# Nanobody variants against a DUF971 domain-containing protein

The target is a DUF971 domain-containing protein from Alphaproteobacteria.

Target sequence: MLEIAFDDGSRFTYPAELLRVESPSADVQGHGPSQKVTPAGKRSVAITAVEPVGNYAIRITFDDGHSTGIYSWTDLHDRFGTGQEQLWNDYLRRIAEQGLER

Starting nanobody, numbered sequentially along the chain: QVQLVETGGGSVQAGDSLTLSCAASERTISNYAVGWYRQVPGKEREPVAALSSDGGIINYADSVEGRFTISRDNAKNTMYLRMSSLKPEDTAVYYCAAGGAWLGTRDYDYWGQGTQVTVSS

Predicted structure:
Amino acid sequence: MLEIAFDDGSRFTYPAELLRVESPSADVQGHGPSQKVTPAGKRSVAITAVEPVGNYAIRITFDDGHSTGIYSWTDLHDRFGTGQEQLWNDYLRRIAEQGLER
Amino acid sequence: QVQLVETGGGSVQAGDSLTLSCAASERTISNYAVGWYRQVPGKEREPVAALSSDGGIINYADSVEGRFTISRDNAKNTMYLRMSSLKPEDTAVYYCAAGGAWLGTRDYDYWGQGTQVTVSS
């Protein structure tokens, strides 16, 4: 669980699994929607490091060795923050459609 | 050289609360990310909670989320781990760590000696 406070007074909590399976890394998102990967088996993943990338993003390292995701503050606020419920429900749908387990 | 000293460990019953303190010698910890780790004998040390240097980013292990709270008092050069609803599986040696400005760096610069927490059923 990652927690971030923003200057507009909002505060979001992010499950490590959500950040991992929707990582902005090309290994997950690909170069277009048809190339997007649906990572499975990440229910117990943990965050091991969070590091700055300039003034506009962070890089998150997970205990499964994934460290290539660069999370912009805009994405953390919008896509993973206010949009978190939709993002998670879309992932659960893709897991079910592909016959995978979390 | 910064030294970290944990206090507040001990034996408690399941469901009890306990607060650990980590005091830093001779330097302010306000410039560092800080964290708590725990180790059960025969297992690897695992992260419990971490707090960025500016306090804007916090990470908790899933097993303690909602039960533990990390905080810091920069005036006292001390960080805390408030543990509530303790379970027998929380039994471990707890270590505080400090270094860098961001959470969970691969190598923290400073580590405490550890304090034992024992939770009886």

All structures and binding changes described here are computational predictions, not experimental observations.

## Trial 1: Positions 58 and 59

In the binder's CDR2, isoleucine 58 changes to leucine and asparagine 59 to aspartate. The starting design, which is the first template, cannot be placed reliably on the target, so neither residue has known partners. The pair underperforms in silico and is discarded. The variant's placement is also uncertain, leaving no structural explanation.

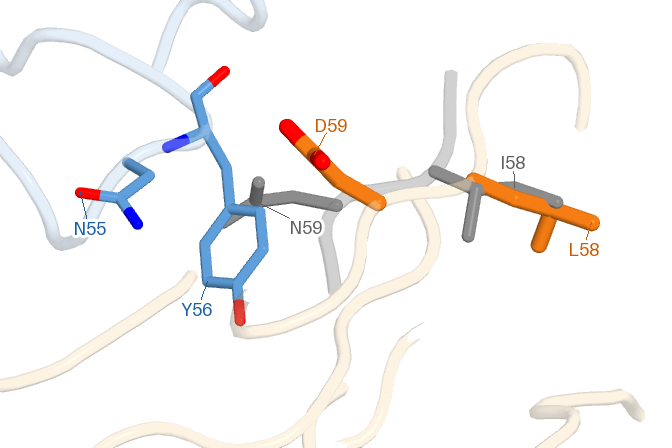
Isoleucine 58 to leucine and asparagine 59 to aspartate near target Asn55 and Tyr56, with the old binder overlaid on the new pose (old side chains gray, new ones orange, target residues blue). Dashes in these pictures mark polar contacts in a single prediction; a bond that most other predictions lack is treated as absent in the text.

## Trial 2: Position 105

Threonine 105 to tyrosine puts an aromatic ring in CDR3 of the binder, which still has no defined contacts. The modelled interface improves, and this variant becomes the template. Tyr105 forms no persistent contact with the target at this stage, so the source of the gain is unclear.

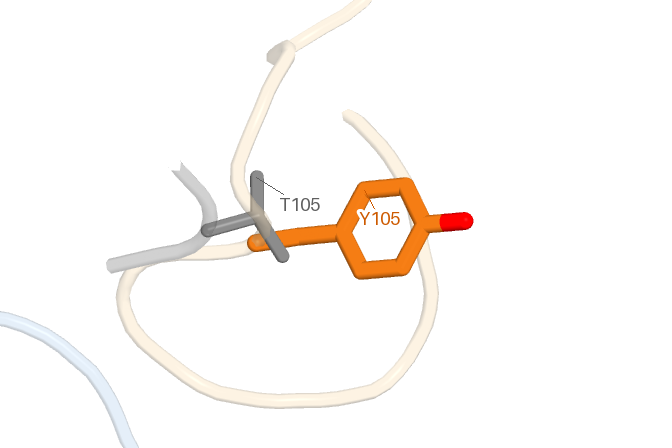
Threonine 105 to tyrosine, with no target residue near enough to be drawn.

## Trial 3: Position 103

The next replacement is leucine 103 to phenylalanine. In the template, this CDR3 leucine lies against Val50, in a strand of the target, and their backbones are hydrogen bonded. The change is predicted to be harmful, and leucine stays. Phe103 preserves both interactions, so the contacts do not account for the loss, although the rigid ring may fit less comfortably than an aliphatic chain.

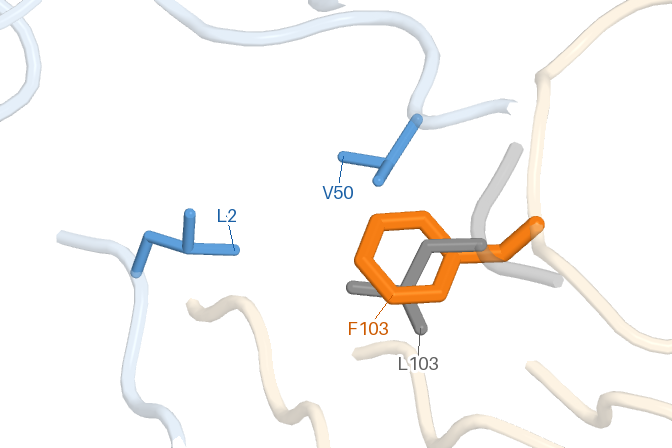
Leucine 103 to phenylalanine beside target Leu2 and Val50.

## Trial 4: Positions 32, 56, 103 and 104

This trial combines tyrosine 32 to phenylalanine, glycine 56 to lysine, leucine 103 to isoleucine and glycine 104 to asparagine. Binder Tyr32, in CDR1, has no lasting partner, while Gly56, in CDR2, shares a backbone hydrogen bond with target Ala5. Leu103 engages target Val50, and Gly104 only grazes target Thr48 and Ala49.

The combination outperforms the template in silico and replaces it. Lys56 keeps the backbone bond and adds a salt bridge to target Asp7. Ile103 retains only the backbone bond to Val50, Asn104 rests on Ala49, and Phe32 remains uninvolved. Elsewhere, binder Ile57 gains contact with target Val50, Tyr105 reaches target Ile47, and Trp102 trades target Trp73 for Glu51. The new charge pair and added packing are plausible causes, but no single replacement can be credited.

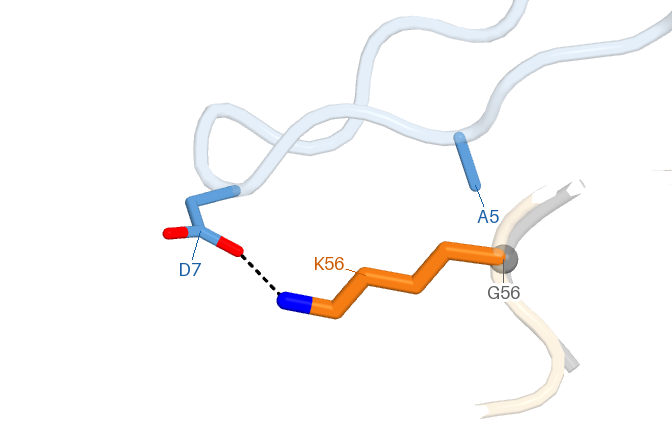
Glycine 56 to lysine with target Ala5 and Asp7.

## Trial 5: Position 57

Isoleucine 57 to lysine introduces a charge where the binder's CDR2 leans on target Val50. The modelled interface deteriorates sharply, and the template is unchanged. The variant has no dependable placement. In the template, this side chain points toward a hydrophobic patch of the target, where a lysine would probably shed water without finding a compensating charge.

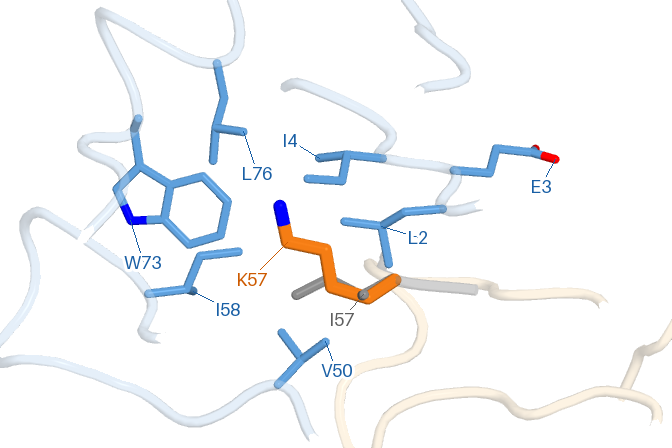
Isoleucine 57 to lysine, overlaid on the template's pose, among target Leu2, Glu3, Ile4, Val50, Ile58, Trp73 and Leu76.

## Trial 6: Positions 56 to 59

A stretch of CDR2 is altered: lysine 56 to arginine, isoleucine 57 to phenylalanine, isoleucine 58 to histidine and asparagine 59 to methionine. Lys56 engages target Ala5 and Asp7, and Ile57 touches target Val50. Binder Ile58 lies against target Glu3 and hydrogen bonds to its backbone, while Asn59 brushes target Met1, Leu2 and Ile47.

The set is predicted to be very harmful and is dropped. Phe57 spreads across target Leu2, Ile4, Val50, Ile58 and Trp73, and Met59 meets Ile47, which binder Tyr105 releases. Arg56 and His58 keep their backbone bonds but lose the salt bridge and the Glu3 packing, respectively. The extra hydrophobic contact seems insufficient to offset these losses, or the added bulk may itself cause strain.

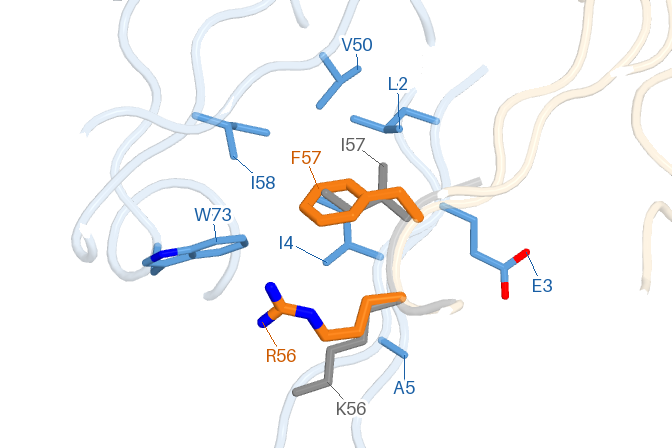
Isoleucine 57 to phenylalanine and lysine 56 to arginine with target Leu2, Glu3, Ile4, Ala5, Val50, Ile58 and Trp73.

## Trial 7: Position 58

Isoleucine 58 to methionine alters the binder residue that meets target Glu3 through both backbone and side chain. The replacement is predicted to be harmless but brings no clear gain, so isoleucine remains. Met58 reproduces both interactions, probably because its flexible chain can cover the nonpolar stem of the glutamate equally well.

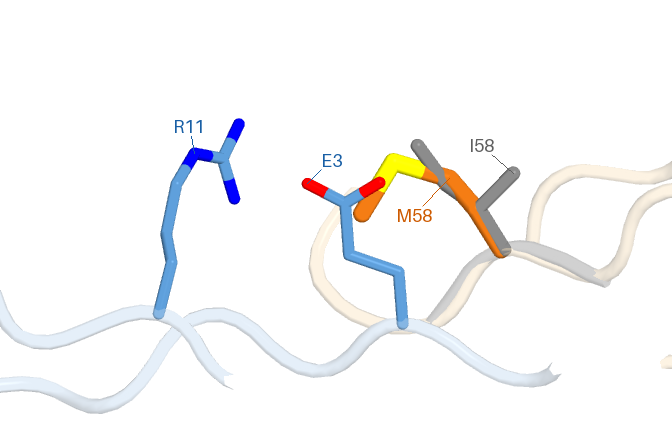
Isoleucine 58 to methionine near target Glu3 and Arg11.

## Trial 8: Positions 56, 58, 103 and 104

The binder receives lysine 56 to arginine, isoleucine 58 to glutamate, isoleucine 103 to valine and asparagine 104 to serine. In that order, the original residues contact target Ala5 and Asp7, Glu3, Val50, and Ala49. The variant underperforms badly in silico and is rejected. No reliable arrangement of the complex emerges. Glu58 could be repelled by target Glu3, but simultaneous changes in both loops obscure the cause.

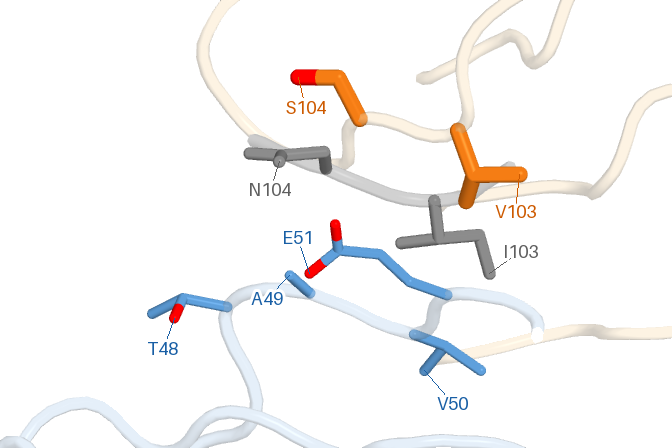
Isoleucine 103 to valine and asparagine 104 to serine, overlaid on the template's pose, with target Thr48, Ala49, Val50 and Glu51.

## Trial 9: Position 105

Tyrosine 105 to leucine removes a CDR3 ring that now rests against target Ile47 and Thr48, alongside a backbone hydrogen bond to Thr48. The modelled interface deteriorates severely, so tyrosine is kept. The binder's position becomes uncertain. Since tyrosine also does better than threonine, its broad, flat ring or its hydroxyl may supply something that these smaller side chains cannot.

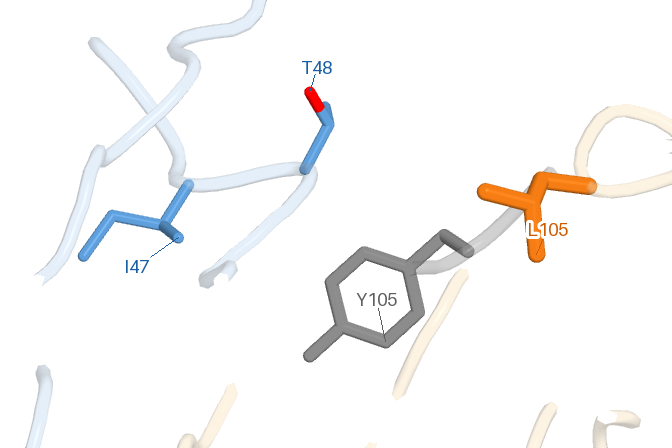
Tyrosine 105 to leucine, overlaid on the template's pose, beside target Ile47 and Thr48.

## Trial 10: Positions 56, 58, 59 and 104

The replacements are lysine 56 to arginine, isoleucine 58 to alanine, asparagine 59 to phenylalanine and asparagine 104 to glutamate. Binder Lys56 holds target Ala5 and Asp7, Ile58 covers Glu3, Asn59 skims Met1, Leu2 and Ile47, and Asn104 sits on Ala49.

Together they are predicted to be strongly harmful, and none is adopted. Arg56 maintains both the backbone bond and the salt bridge this time, and Phe59 contacts target Ile47. However, Ala58 keeps only its backbone bond, Glu104 merely grazes target Thr48, and binder Ile57 shifts from target Val50 to Leu2. Poorer packing in both loops is a likely cause, and the salt bridge alone does not rescue the design.

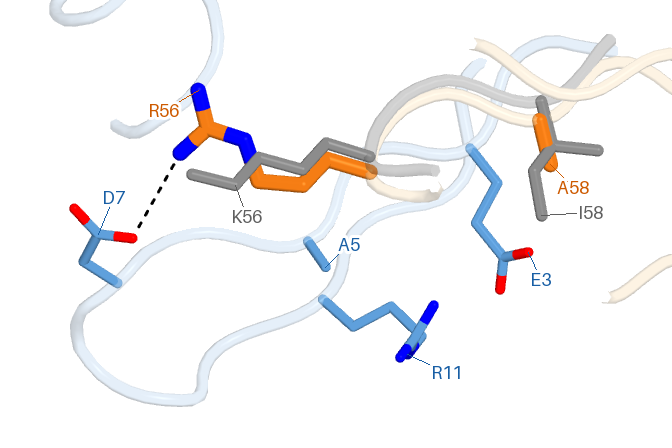
Lysine 56 to arginine and isoleucine 58 to alanine with target Glu3, Ala5, Asp7 and Arg11.

## Trial 11: Position 58

Isoleucine 58 to leucine, made alone, moves a branch point in the binder side chain that covers target Glu3. This variant falls far behind the template in silico and is set aside. It cannot be docked with confidence. Because methionine is tolerated, neither hydrophobicity nor the loss of beta-branching explains the result. Leucine's forked end may simply be the wrong shape for this surface.

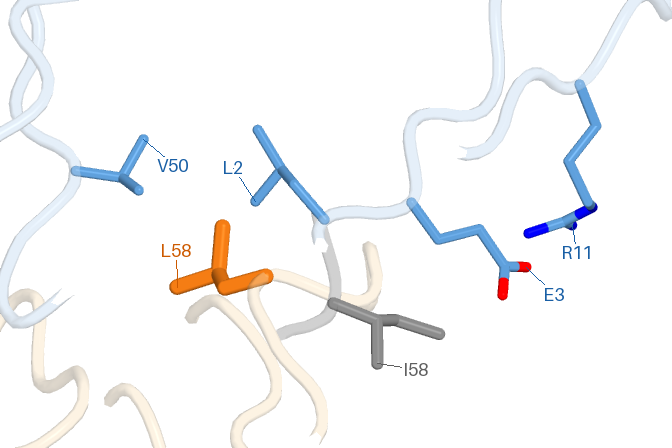
Isoleucine 58 to leucine, overlaid on the template's pose, near target Leu2, Glu3, Arg11 and Val50.

## Trial 12: Position 57

Isoleucine 57 to valine trims one carbon from the binder side chain that reaches target Val50. The modelled interface deteriorates, and isoleucine is retained. Val57 contacts target Ile4 instead, while binder Trp102 loses target Glu51 and Tyr105 loses target Ile47. The shorter side chain may seat CDR2 differently and thereby loosen CDR3.

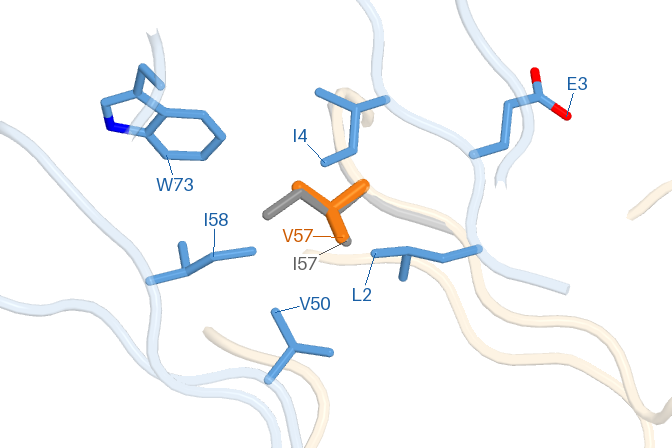
Isoleucine 57 to valine among target Leu2, Glu3, Ile4, Val50, Ile58 and Trp73.

## Trial 13: Position 103

The same trimming is applied in CDR3 as isoleucine 103 to valine, where the binder's backbone hydrogen bonds to target Val50. The replacement is predicted to be highly harmful and is not kept. The complex no longer has a trustworthy pose. Valine could form the same backbone bond, so the contacts leave this unexplained, although the longer side chain may support the loop's shape. This change alone could account for the result of trial 8.

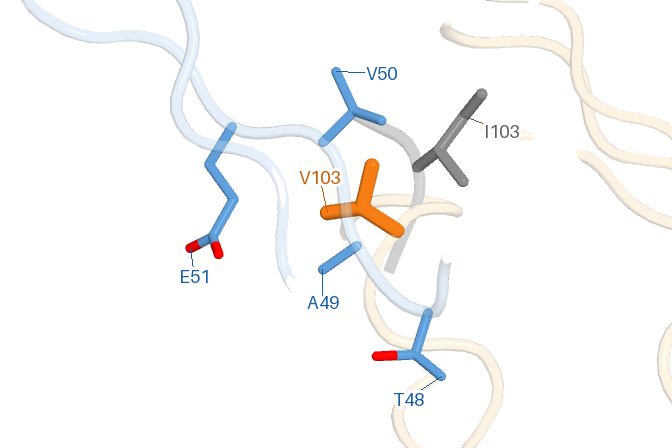
Isoleucine 103 to valine, overlaid on the template's pose, with target Thr48, Ala49, Val50 and Glu51.

## Trial 14: Positions 28 and 54

Threonine 28 to serine in CDR1 accompanies aspartate 54 to serine in CDR2. Neither binder residue touches the target consistently. The pair is predicted to be helpful, and the variant becomes the template. Neither serine makes a lasting contact, and binder Tyr105 loses target Ile47, so the contacts do not explain the gain. Removing a negative charge from a loop that faces target Glu3 and Asp7 might help, but that change is not isolated.

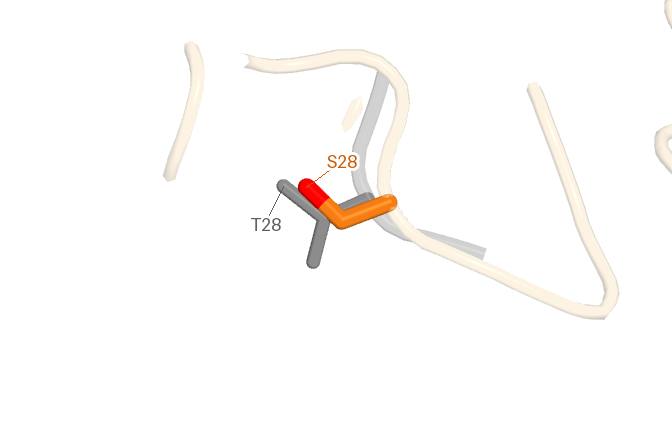
Threonine 28 to serine, with no target residue within drawing range.

## Trial 15: Positions 58, 59, 103 and 105

This variant carries isoleucine 58 to proline, asparagine 59 to glutamate, isoleucine 103 to alanine and tyrosine 105 to tryptophan. Binder Ile58, Ile103 and Tyr105 pair with the backbones of target Glu3, Val50 and Thr48, respectively, and Asn59 now hydrogen bonds to the backbone of target Met1.

The modelled interface deteriorates greatly, and the template stands. No credible placement is found. Proline lacks the amide hydrogen used in strand pairing, and alanine shortens position 103 even more than valine does. Either could be responsible, so the glutamate and tryptophan cannot be judged separately.

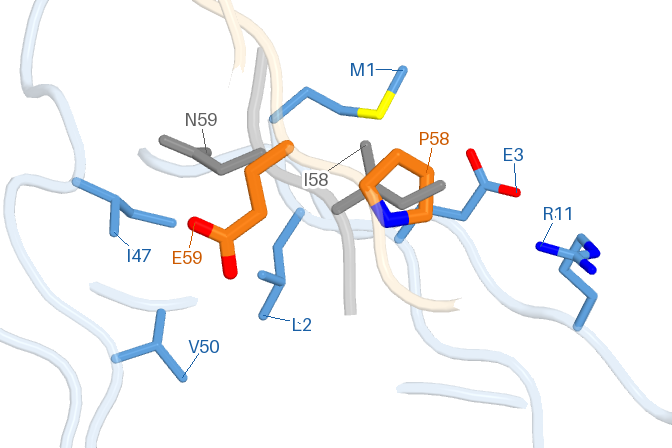
Asparagine 59 to glutamate and isoleucine 58 to proline, overlaid on the template's pose, with target Met1, Leu2, Glu3, Arg11, Ile47 and Val50.

## Trial 16: Position 34

Valine 34 to isoleucine enlarges a CDR1 residue of the binder that has no regular partner on the target. The modelled interface is essentially unchanged, and valine stays. Ile34 likewise makes no lasting contact, consistent with a conservative change outside the interface.

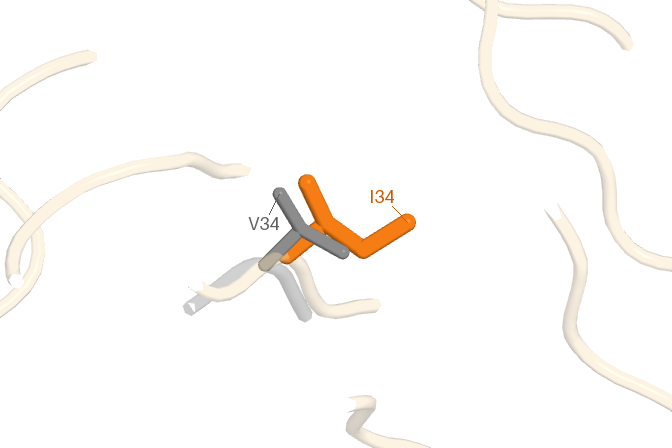
Valine 34 to isoleucine, with no target residue close enough to show.

## Trial 17: Positions 56, 59, 102 and 104

Lysine 56 to histidine and asparagine 59 to isoleucine are combined with tryptophan 102 to methionine and asparagine 104 to valine. Binder Lys56 engages target Ala5 and Asp7, Asn59 bonds to Met1, and Asn104 touches Ala49. Binder Trp102 now spans target Val50, Glu51, Pro52 and Ile58.

The variant underperforms in silico and is not carried forward. His56 hydrogen bonds to the Ala5 backbone but forms no salt bridge, and Met102 has no stable partner. Ile59 contacts target Leu2, Ile47 and Val50, while binder Ile57 loses Val50. Val104 lies against Val50 and takes over its backbone bond from Ile103, and Tyr105 loses its bond to target Thr48. CDR3 thus appears to slip along the target strand, perhaps because the tryptophan no longer anchors it.

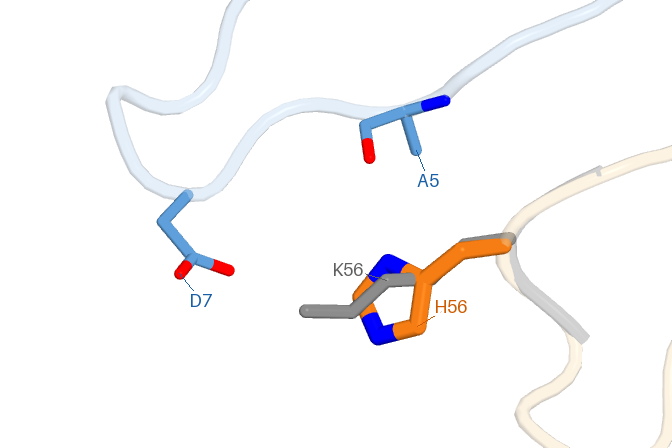
Lysine 56 to histidine with target Ala5 and Asp7.

## Trial 18: Positions 53 and 108

Serine 53 to alanine in CDR2 and tyrosine 108 to phenylalanine in CDR3 each remove a hydroxyl from a binder residue with no sustained target contact. The pair is predicted to be very harmful and is discarded. The binder can no longer be positioned reliably. Target contacts offer no explanation, although one or both hydroxyls may help to organize the binder's own loops.

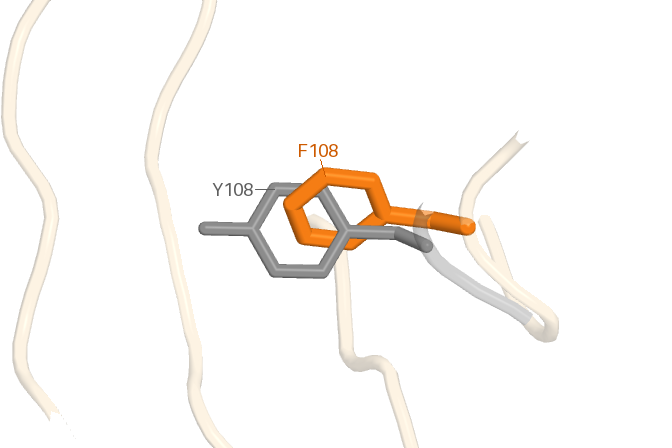
Tyrosine 108 to phenylalanine, overlaid on the template's pose, with no target residue near enough to appear.

## Trial 19: Positions 34, 53, 54 and 56

The binder changes are valine 34 to isoleucine, serine 53 to alanine, serine 54 to aspartate and lysine 56 to valine. Of the original residues, only Lys56 consistently contacts the target, at Ala5 and Asp7.

The modelled interface deteriorates, and the template is retained. Val56 keeps the backbone bond to Ala5 but loses the side-chain packing and the salt bridge, while the other new residues remain out of contact. Binder Ile57 gains target Leu2 and Tyr105 regains Ile47, but Trp102 loses target Ile58. Removing a positive charge and restoring a negative one probably suits this acidic part of the target poorly. The pose survives with Ala53, which hints that position 108 contributes to the loss in trial 18.

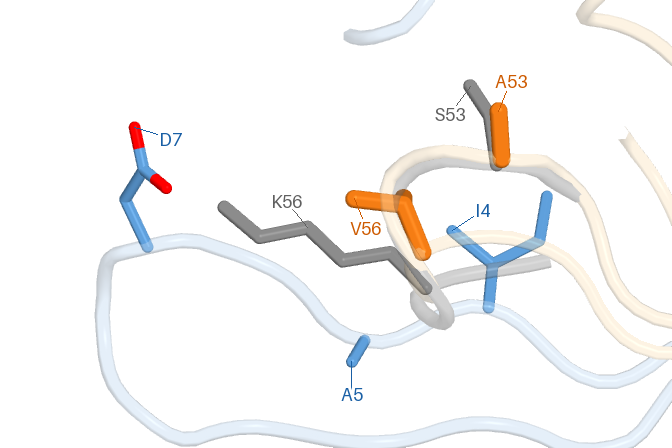
Lysine 56 to valine and serine 53 to alanine with target Ile4, Ala5 and Asp7.

## The resulting design

The best design is the template from trial 14: QVQLVETGGGSVQAGDSLTLSCAASERSISNFAVGWYRQVPGKEREPVAALSSSGKIINYADSVEGRFTISRDNAKNTMYLRMSSLKPEDTAVYYCAAGGAWINYRDYDYWGQGTQVTVSS

It carries Tyr105 from trial 2, Phe32, Lys56, Ile103 and Asn104 from trial 4, and Ser28 and Ser54 from trial 14. It far outperforms the starting nanobody in silico, although its predicted interface is only moderately confident.

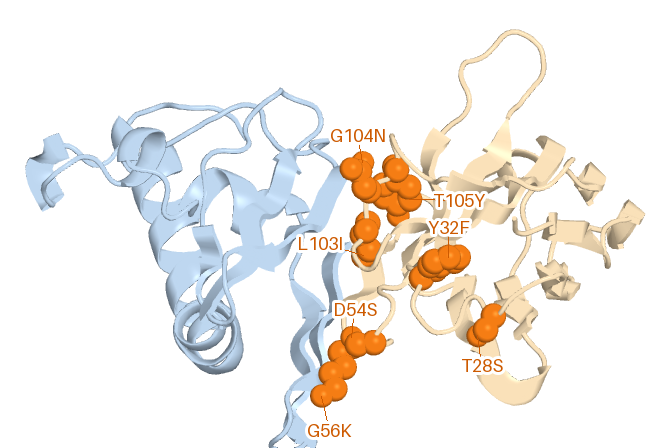
The final complex, with the target in pale blue, the binder in pale orange and side chains that differ from the start as orange spheres.

## What the target asks of a binder

The predictions favor a binder that pairs its backbone with two target strands. Binder Lys56, Ile58 and framework Tyr60 bond to target Ala5, Glu3 and Met1, with Asn59 and framework Glu65 also meeting Met1. In CDR3, Ile103 and Tyr105 bond to target Val50 and Thr48.

In CDR2, the favored side chains are lysine at 56 to reach target Asp7, isoleucine at 57 against Val50, and isoleucine or methionine at 58 over Glu3. In CDR3, they are tryptophan at 102 across the patch around target Pro52, isoleucine at 103, asparagine at 104 on Ala49, and tyrosine at 105. The preferences at 56, 59, 102 and 104 rest only on combined replacements and are less certain.

The predictions disfavor lysine or valine at binder position 57, leucine at 58 or 105, and valine or phenylalanine at 103. More tentatively, they argue against proline in the paired stretch of CDR2, added negative charge in that loop, and removing the hydroxyls at 53 and 108 together. Extra hydrophobic contact brings no predicted benefit in the variants where it comes at the expense of established interactions.